# Shaping a nanobody interface on Cas2

The target is bacterial Cas2, a CRISPR-associated protein that helps Cas1 capture new spacers.

Target sequence: MKQAIWLSYDLGVRGDYEGLYAWLDKHQAKECGDNIAHFIYDYTDSLRDDLKADLAQAVQLDKRSRLYVIYQNSDTQTIKGTFLFGGRKASPWLGFADATEEQTDDGA

Starting nanobody (VHH) sequence: QLQLVESGGGLVQAGGSMRLSCAASGSFDAIFSGWHRQAPGKQRELVAAIIGDNLLYDDSVKGRFTISRDNTKNTVYLQMNSLKVEDTAVYYCARIDQSGGEYAYWGQGTQVTVSS

All structures and binding outcomes here are computed, and none has been measured. Residues are numbered sequentially along each chain, without an antibody numbering scheme.

The starting design lies across the target's beta strands. In CDR1, Ile31 rests on target Tyr68 and Phe83, and Phe32 on target Ile70 and Ile79. In CDR2, Ile51 sits among target Ser8, Ile36, Tyr68 and Ile70, Asn54 hydrogen-bonds to target Ser8, and Leu56 covers target Trp6, Cys32 and Ile36. In CDR3, Glu102 and Ala104 pair backbone to backbone with target Gly81 and Ile79. The framework also takes part, with Leu46 against target Trp6, and His36 and Trp106 against target Ile79.

Each mutant is built on the best design so far, called the baseline, and compared with it.

## The CDR3 strand and the CDR2 turn

Y103E, in CDR3, is predicted to boost binding. The tyrosine lies against target Thr78 and Lys80, whereas the glutamate in this model keeps only Thr78. A negative charge may suit the neighbourhood of the lysine, although no salt bridge appears. The edit joins the baseline.

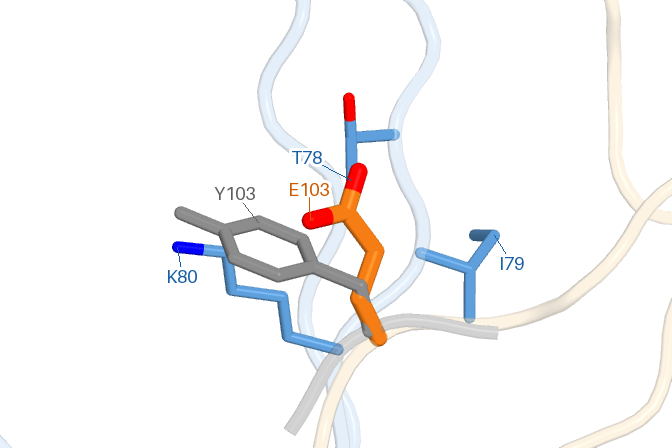
Y103E beside target Thr78, Ile79 and Lys80, with the old side chain gray, the new one orange and target residues blue. Dashes in these pictures mark polar contacts in a single prediction; only those that persist from model to model count as bonds in the text.

The CDR3 mutant I96L/E102N is a far poorer predicted binder. In the baseline, Ile96 touches target Lys80, and Glu102 hydrogen-bonds to target Thr82 as well as pairing with Gly81. The edits move a side-chain branch and remove a charge, but the mutant cannot be placed reliably, and neither edit can be singled out.

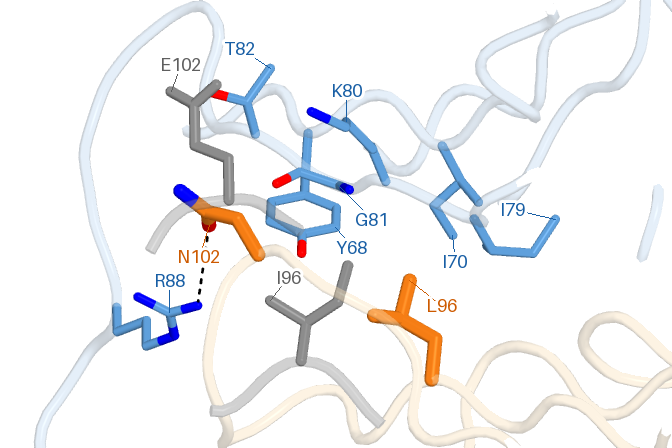
I96L/E102N with target residues including Lys80, Gly81 and Thr82.

N54R/E102T is predicted to diminish binding sharply. The compact Asn54 of CDR2 hydrogen-bonds to target Ser8 and the backbone of Asn35, an arrangement that a long arginine would probably struggle to copy. Threonine also shortens the side chain facing target Thr82. With no dependable model of the complex, the cost of each edit is unknown.

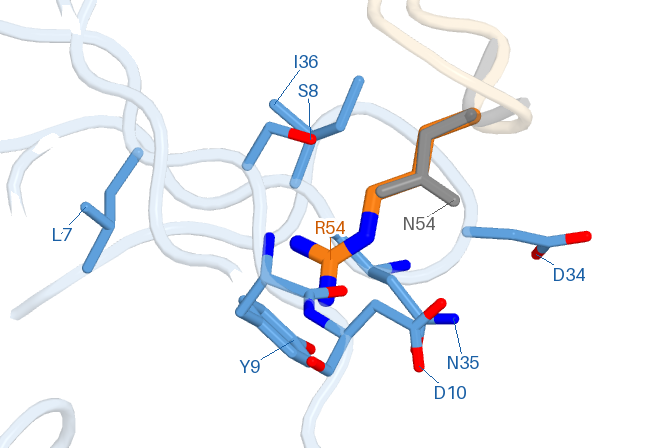
N54R, laid onto the earlier design's pose, near target Ser8, Asn35 and Ile36.

## CDR1 and CDR2 over the sheet

L55W leaves predicted binding about the same, so the baseline keeps leucine. Either side chain at this CDR2 position only grazes target Cys32, Gly33, Asp34 and Ile36. The larger ring apparently finds little extra surface to bury.

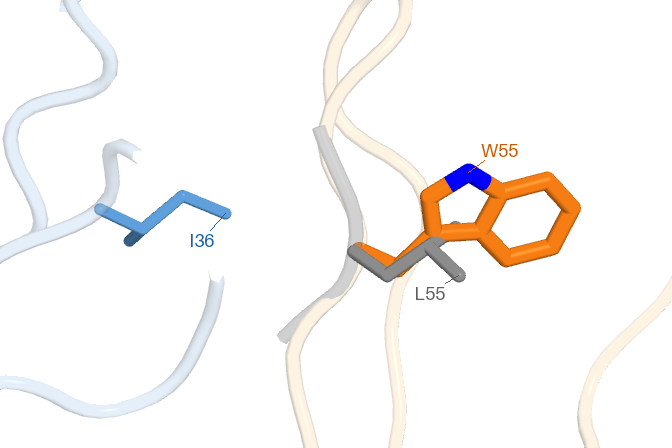
L55W beside target Ile36.

I31L gives a poorer predicted binder. Leucine meets target Tyr68 and Phe83 just as isoleucine does, so the contacts do not explain the loss. Isoleucine branches closer to the backbone, which may fit CDR1 more snugly against these rings.

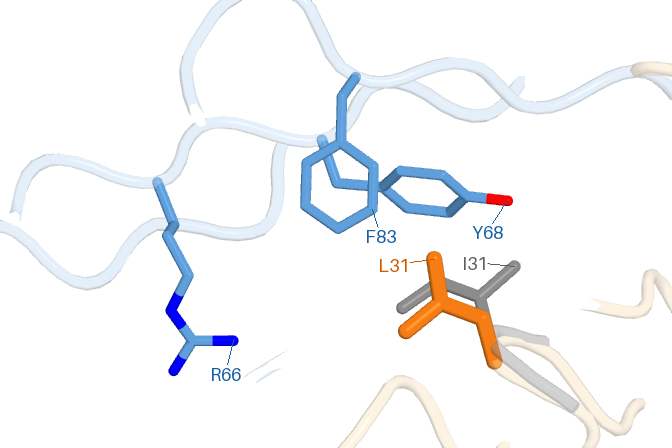
I31L with target Arg66, Tyr68 and Phe83.

With G52L, the nanobody is a better predicted binder. This CDR2 glycine has no lasting contact, while leucine reaches target Ser8, Arg66, Tyr68 and Phe83, plausibly filling vacant space. Nearby, the backbone of binder Ile51 gains a hydrogen bond to target Ser8, and target Arg88 gains packing from binder Ile31 and a salt bridge with binder Asp53. The edit is carried forward.

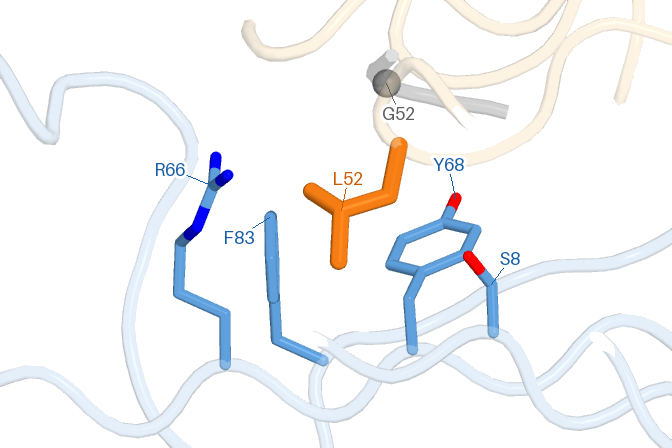
G52L among target Ser8, Arg66, Tyr68 and Phe83.

N54H/I96Y is predicted to diminish binding greatly. Baseline Asn54 now hydrogen-bonds to the target's Tyr9 backbone as well as Ser8 and Asn35, while Ile96 in CDR3 leans on target Lys80. Both edits introduce rigid rings that may be hard to accommodate, but no trustworthy pose emerges to show whether either clashes.

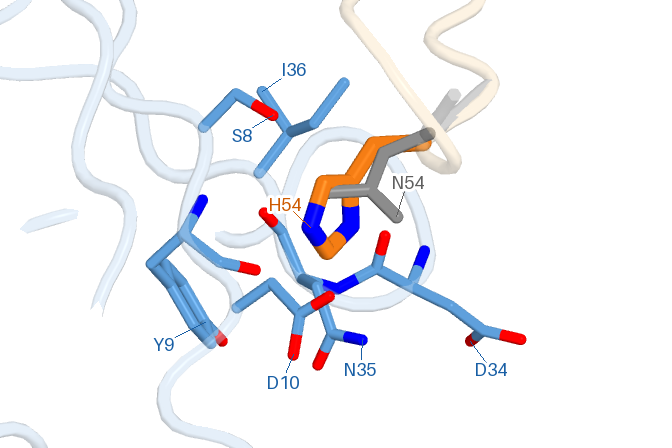
N54H, overlaid on the earlier design's pose, near target Ser8, Tyr9 and Asn35.

The CDR1 edit F32L makes a poorer predicted binder. Phenylalanine spans target Ile70 and Ile79, but leucine reaches only Ile70. Binder Ile31 also loses target Phe83 and Arg88, and binder Ile51 loses its backbone bond to target Ser8, although binder Gln98 gains a hydrogen bond to Arg88. The ring seems both to bridge a hydrophobic patch and to help seat its neighbours.

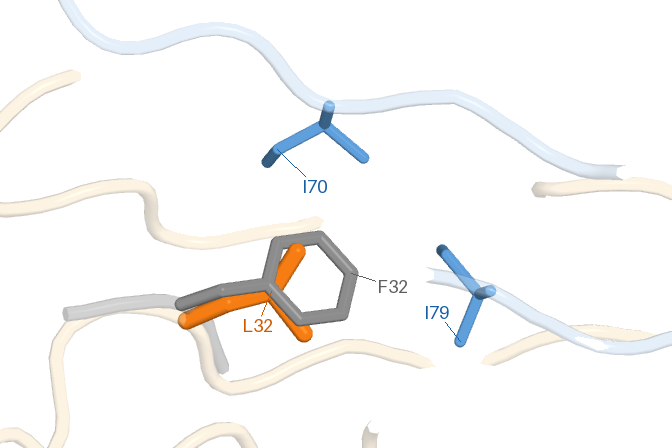
F32L facing target Ile70 and Ile79.

L56W/S99D is predicted to boost binding, and both edits enter the baseline. In CDR2, tryptophan meets the same target Trp6, Cys32 and Ile36 as leucine, with a broader surface to offer. Position 99 in CDR3 has no consistent contact before or after. Elsewhere, binder Ile51 picks up target Trp6, while binder Asp29 loses a salt bridge to target Arg88. Fuller packing is a plausible cause, but neither edit is tested alone.

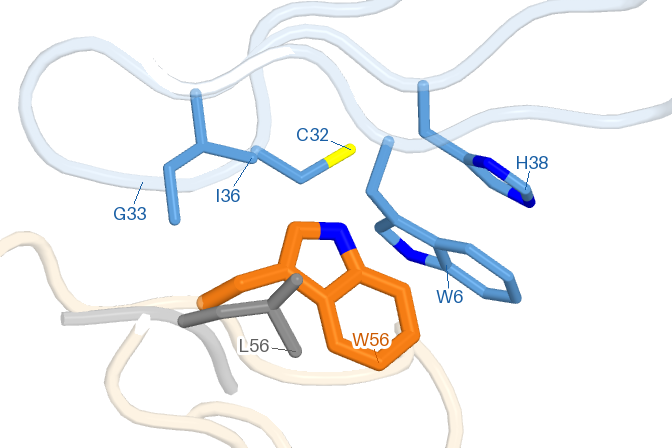
L56W with target Trp6, Cys32, Ile36 and His38.

## Around target Ser8, Ile36 and Tyr68

On its own, N54R is predicted to diminish binding. Arginine still lies against target Asp34, Asn35 and Ile36 and forms a salt bridge with Asp10, but it gives up the hydrogen bonds to Ser8 and the Tyr9 and Asn35 backbones. Binder Ile51 also loses target Trp6 and Ser8, while binder Asp29 and Gln98 gain polar links to target Arg88. The new interactions apparently cannot replace the close fit around asparagine.

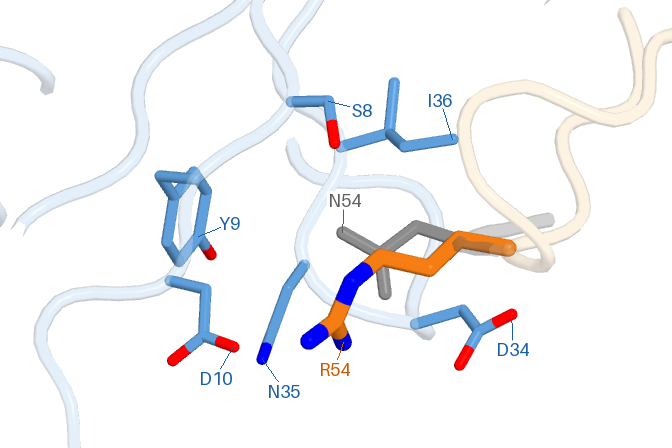
N54R with target Ser8, Tyr9, Asp10 and Asn35.

I51T produces a much poorer predicted binder. Ile51 sits centrally, touching target Trp6, Ser8, Ile36, Tyr68 and Ile70. Threonine is branched in the same way but is smaller and carries a hydroxyl, probably a poor match for this largely nonpolar site. The mutant's placement is too uncertain to reveal its contacts.

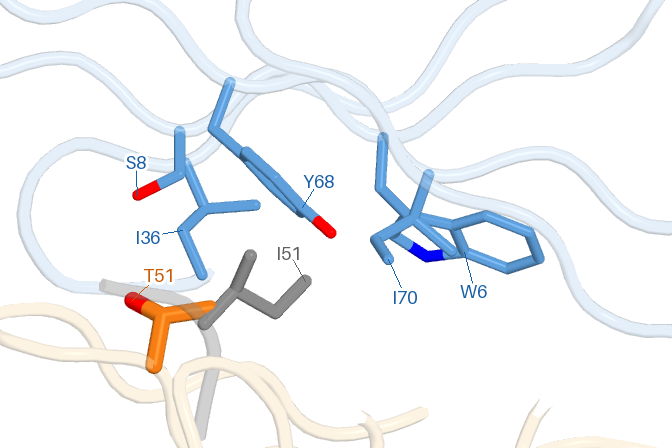
I51T, laid onto the earlier design's pose, among target Trp6, Ser8, Ile36, Tyr68 and Ile70.

L52I/E102D is a poorer predicted binder than the baseline. Ile52 keeps target Tyr68 and Phe83 but misses Arg66. In CDR3, the shorter Asp102 retains backbone pairing with target Gly81 but loses Thr82. Hydrogen bonds from binder Ile51 to target Ser8 and from binder Asn54 to target Tyr9 also disappear. Reduced reach at either edited position could be responsible.

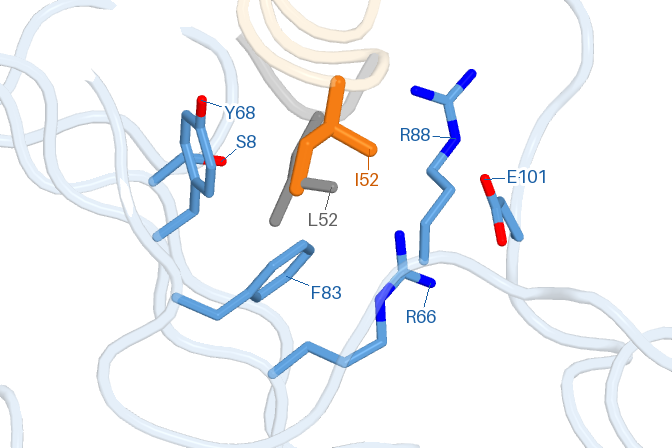
L52I near target Ser8, Arg66, Tyr68 and Phe83.

L55I makes no appreciable difference to predicted binding and is not kept. Like leucine, isoleucine merely brushes target Asp34 and Ile36. Together with the tryptophan result, this suggests a peripheral position that tolerates different hydrophobic shapes.

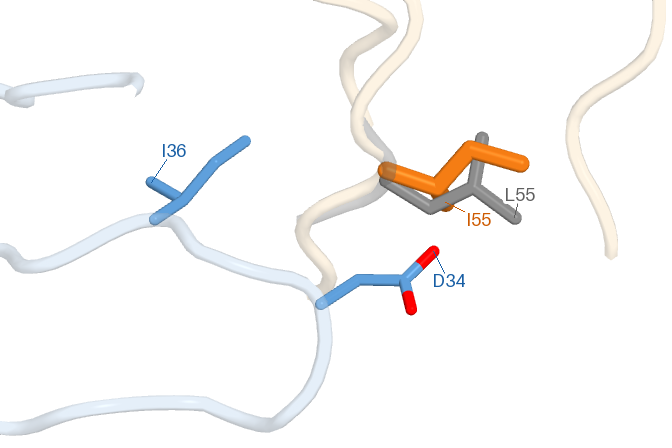
L55I beside target Asp34 and Ile36.

## The target strand from Ile79 to Thr82

F32L/E102D is predicted to diminish binding. Leu32 again falls short of target Ile79, and Asp102 again holds the target's Gly81 backbone without reaching Thr82. Binder Ile51 also parts from target Trp6, and binder Ile96 from target Lys80. Since F32L is unfavorable alone, the share due to E102D remains unclear.

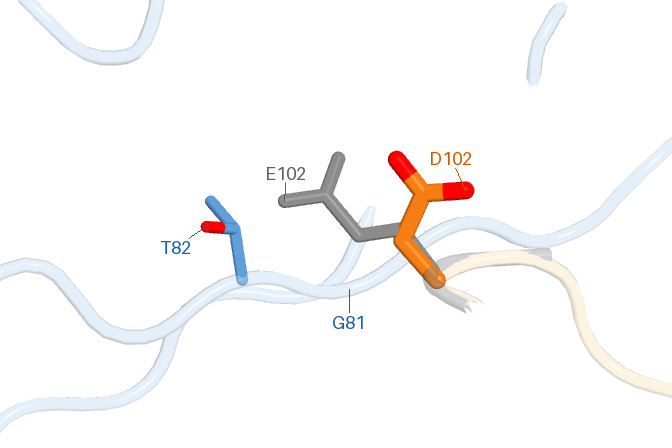
E102D alongside target Gly81 and Thr82.

With F32Y, predicted binding is essentially unchanged, and phenylalanine stays. Tyrosine preserves the packing on both target Ile70 and Ile79. Set against leucine, this suggests that the reach of the aromatic ring matters, while the added hydroxyl brings no clear benefit.

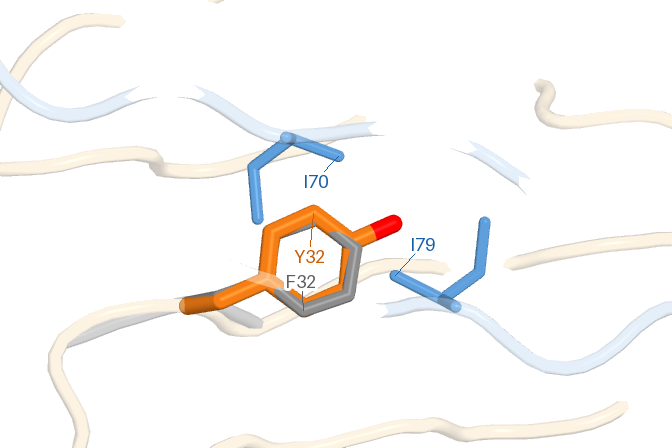
F32Y facing target Ile70 and Ile79.

## The CDR2 turn and its neighbours

N54S/E102D yields a poorer predicted binder. Ser54 hydrogen-bonds to the target's Asp34 backbone in place of asparagine's bonds to Ser8, Tyr9 and Asn35, and binder Ile51 loses its backbone bond to target Ser8. Asp102 stays on target Gly81 but lacks Thr82. Both side chains may be too short for their original partners, though their effects cannot be separated.

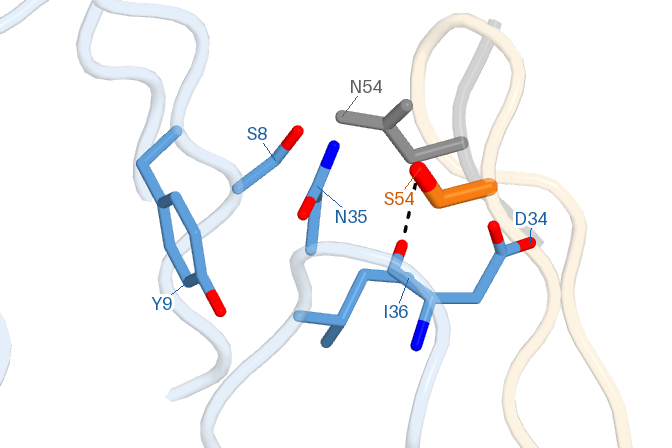
N54S with target Ser8, Tyr9, Asp34 and Asn35.

L52S is predicted to bind about as well as the baseline, which retains leucine. Serine touches target Tyr68, loses Phe83 and hydrogen-bonds to Arg66, while binder Asp99 gains a salt bridge with target Arg88. These polar contacts may offset the lost packing. Leucine and serine both engage Arg66, which neither glycine nor isoleucine does in these models.

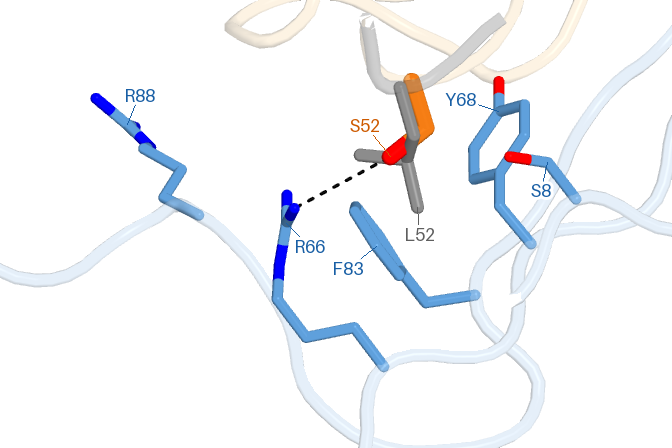
L52S near target Arg66, Tyr68, Phe83 and Arg88.

I31L/I51L is predicted to diminish binding severely. In the baseline, the isoleucines share target Tyr68, with Ile31 extending to target Phe83 and Ile51 covering the patch around target Ile36 and Ile70. No reliable complex emerges for the mutant. Leucine matches isoleucine in size and is similarly hydrophobic, so shape is the likely issue. I31L is already unfavorable in an earlier baseline, and I51L is not tested alone.

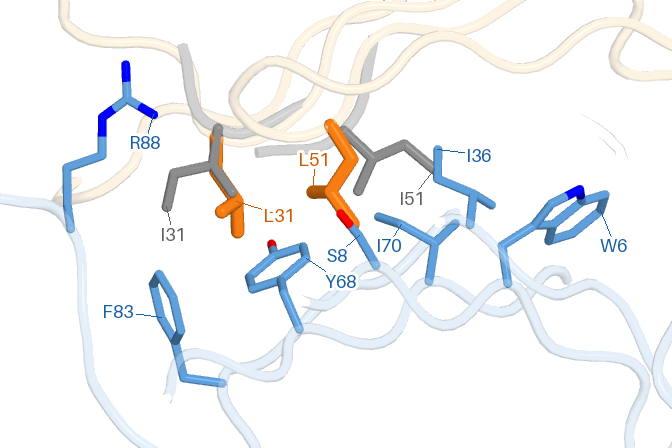
I31L/I51L, overlaid on the earlier design's pose, with target Trp6, Ile36, Tyr68, Ile70 and Phe83.

## The interface as a whole

The best design overall carries G52L/L56W/S99D/Y103E. It is a far better predicted binder than the start, and its interface is modelled with moderate confidence.

Final sequence: QLQLVESGGGLVQAGGSMRLSCAASGSFDAIFSGWHRQAPGKQRELVAAIILDNLWYDDSVKGRFTISRDNTKNTVYLQMNSLKVEDTAVYYCARIDQDGGEEAYWGQGTQVTVSS

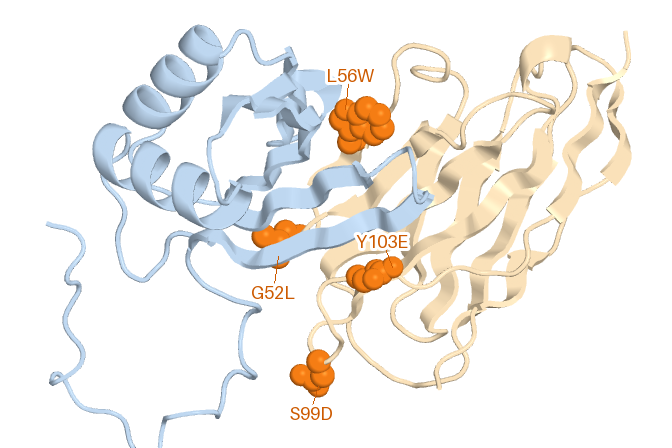
The final complex, with the target pale blue, the binder pale orange and side chains that differ from the start as orange spheres.

The predictions favor a binder that covers the hydrophobic face of the Cas2 sheet with closely matched shapes. That means isoleucine at binder positions 31 and 51 around target Tyr68, and phenylalanine or tyrosine at 32 to span target Ile70 and Ile79. Position 52 does best with a side chain that engages target Arg66, either leucine or serine. Tryptophan at 56, over target Trp6, is favored in combination with Asp99, while position 55 is indifferent to the hydrophobic replacements tried.

Among the binder's polar residues, the predictions favor Asn54 for its hydrogen bonds around target Ser8, and Glu103 near target Thr78 and Lys80, in a CDR3 whose backbone pairs with target Ile79 and Gly81. Binder Ile96 and Glu102 are prudent to keep, although the evidence comes only from paired edits. The changes to avoid are threonine at 51, leucine at 31 or 32, a return to glycine at 52, and replacements that give up the hydrogen bonds of Asn54, even in exchange for a salt bridge.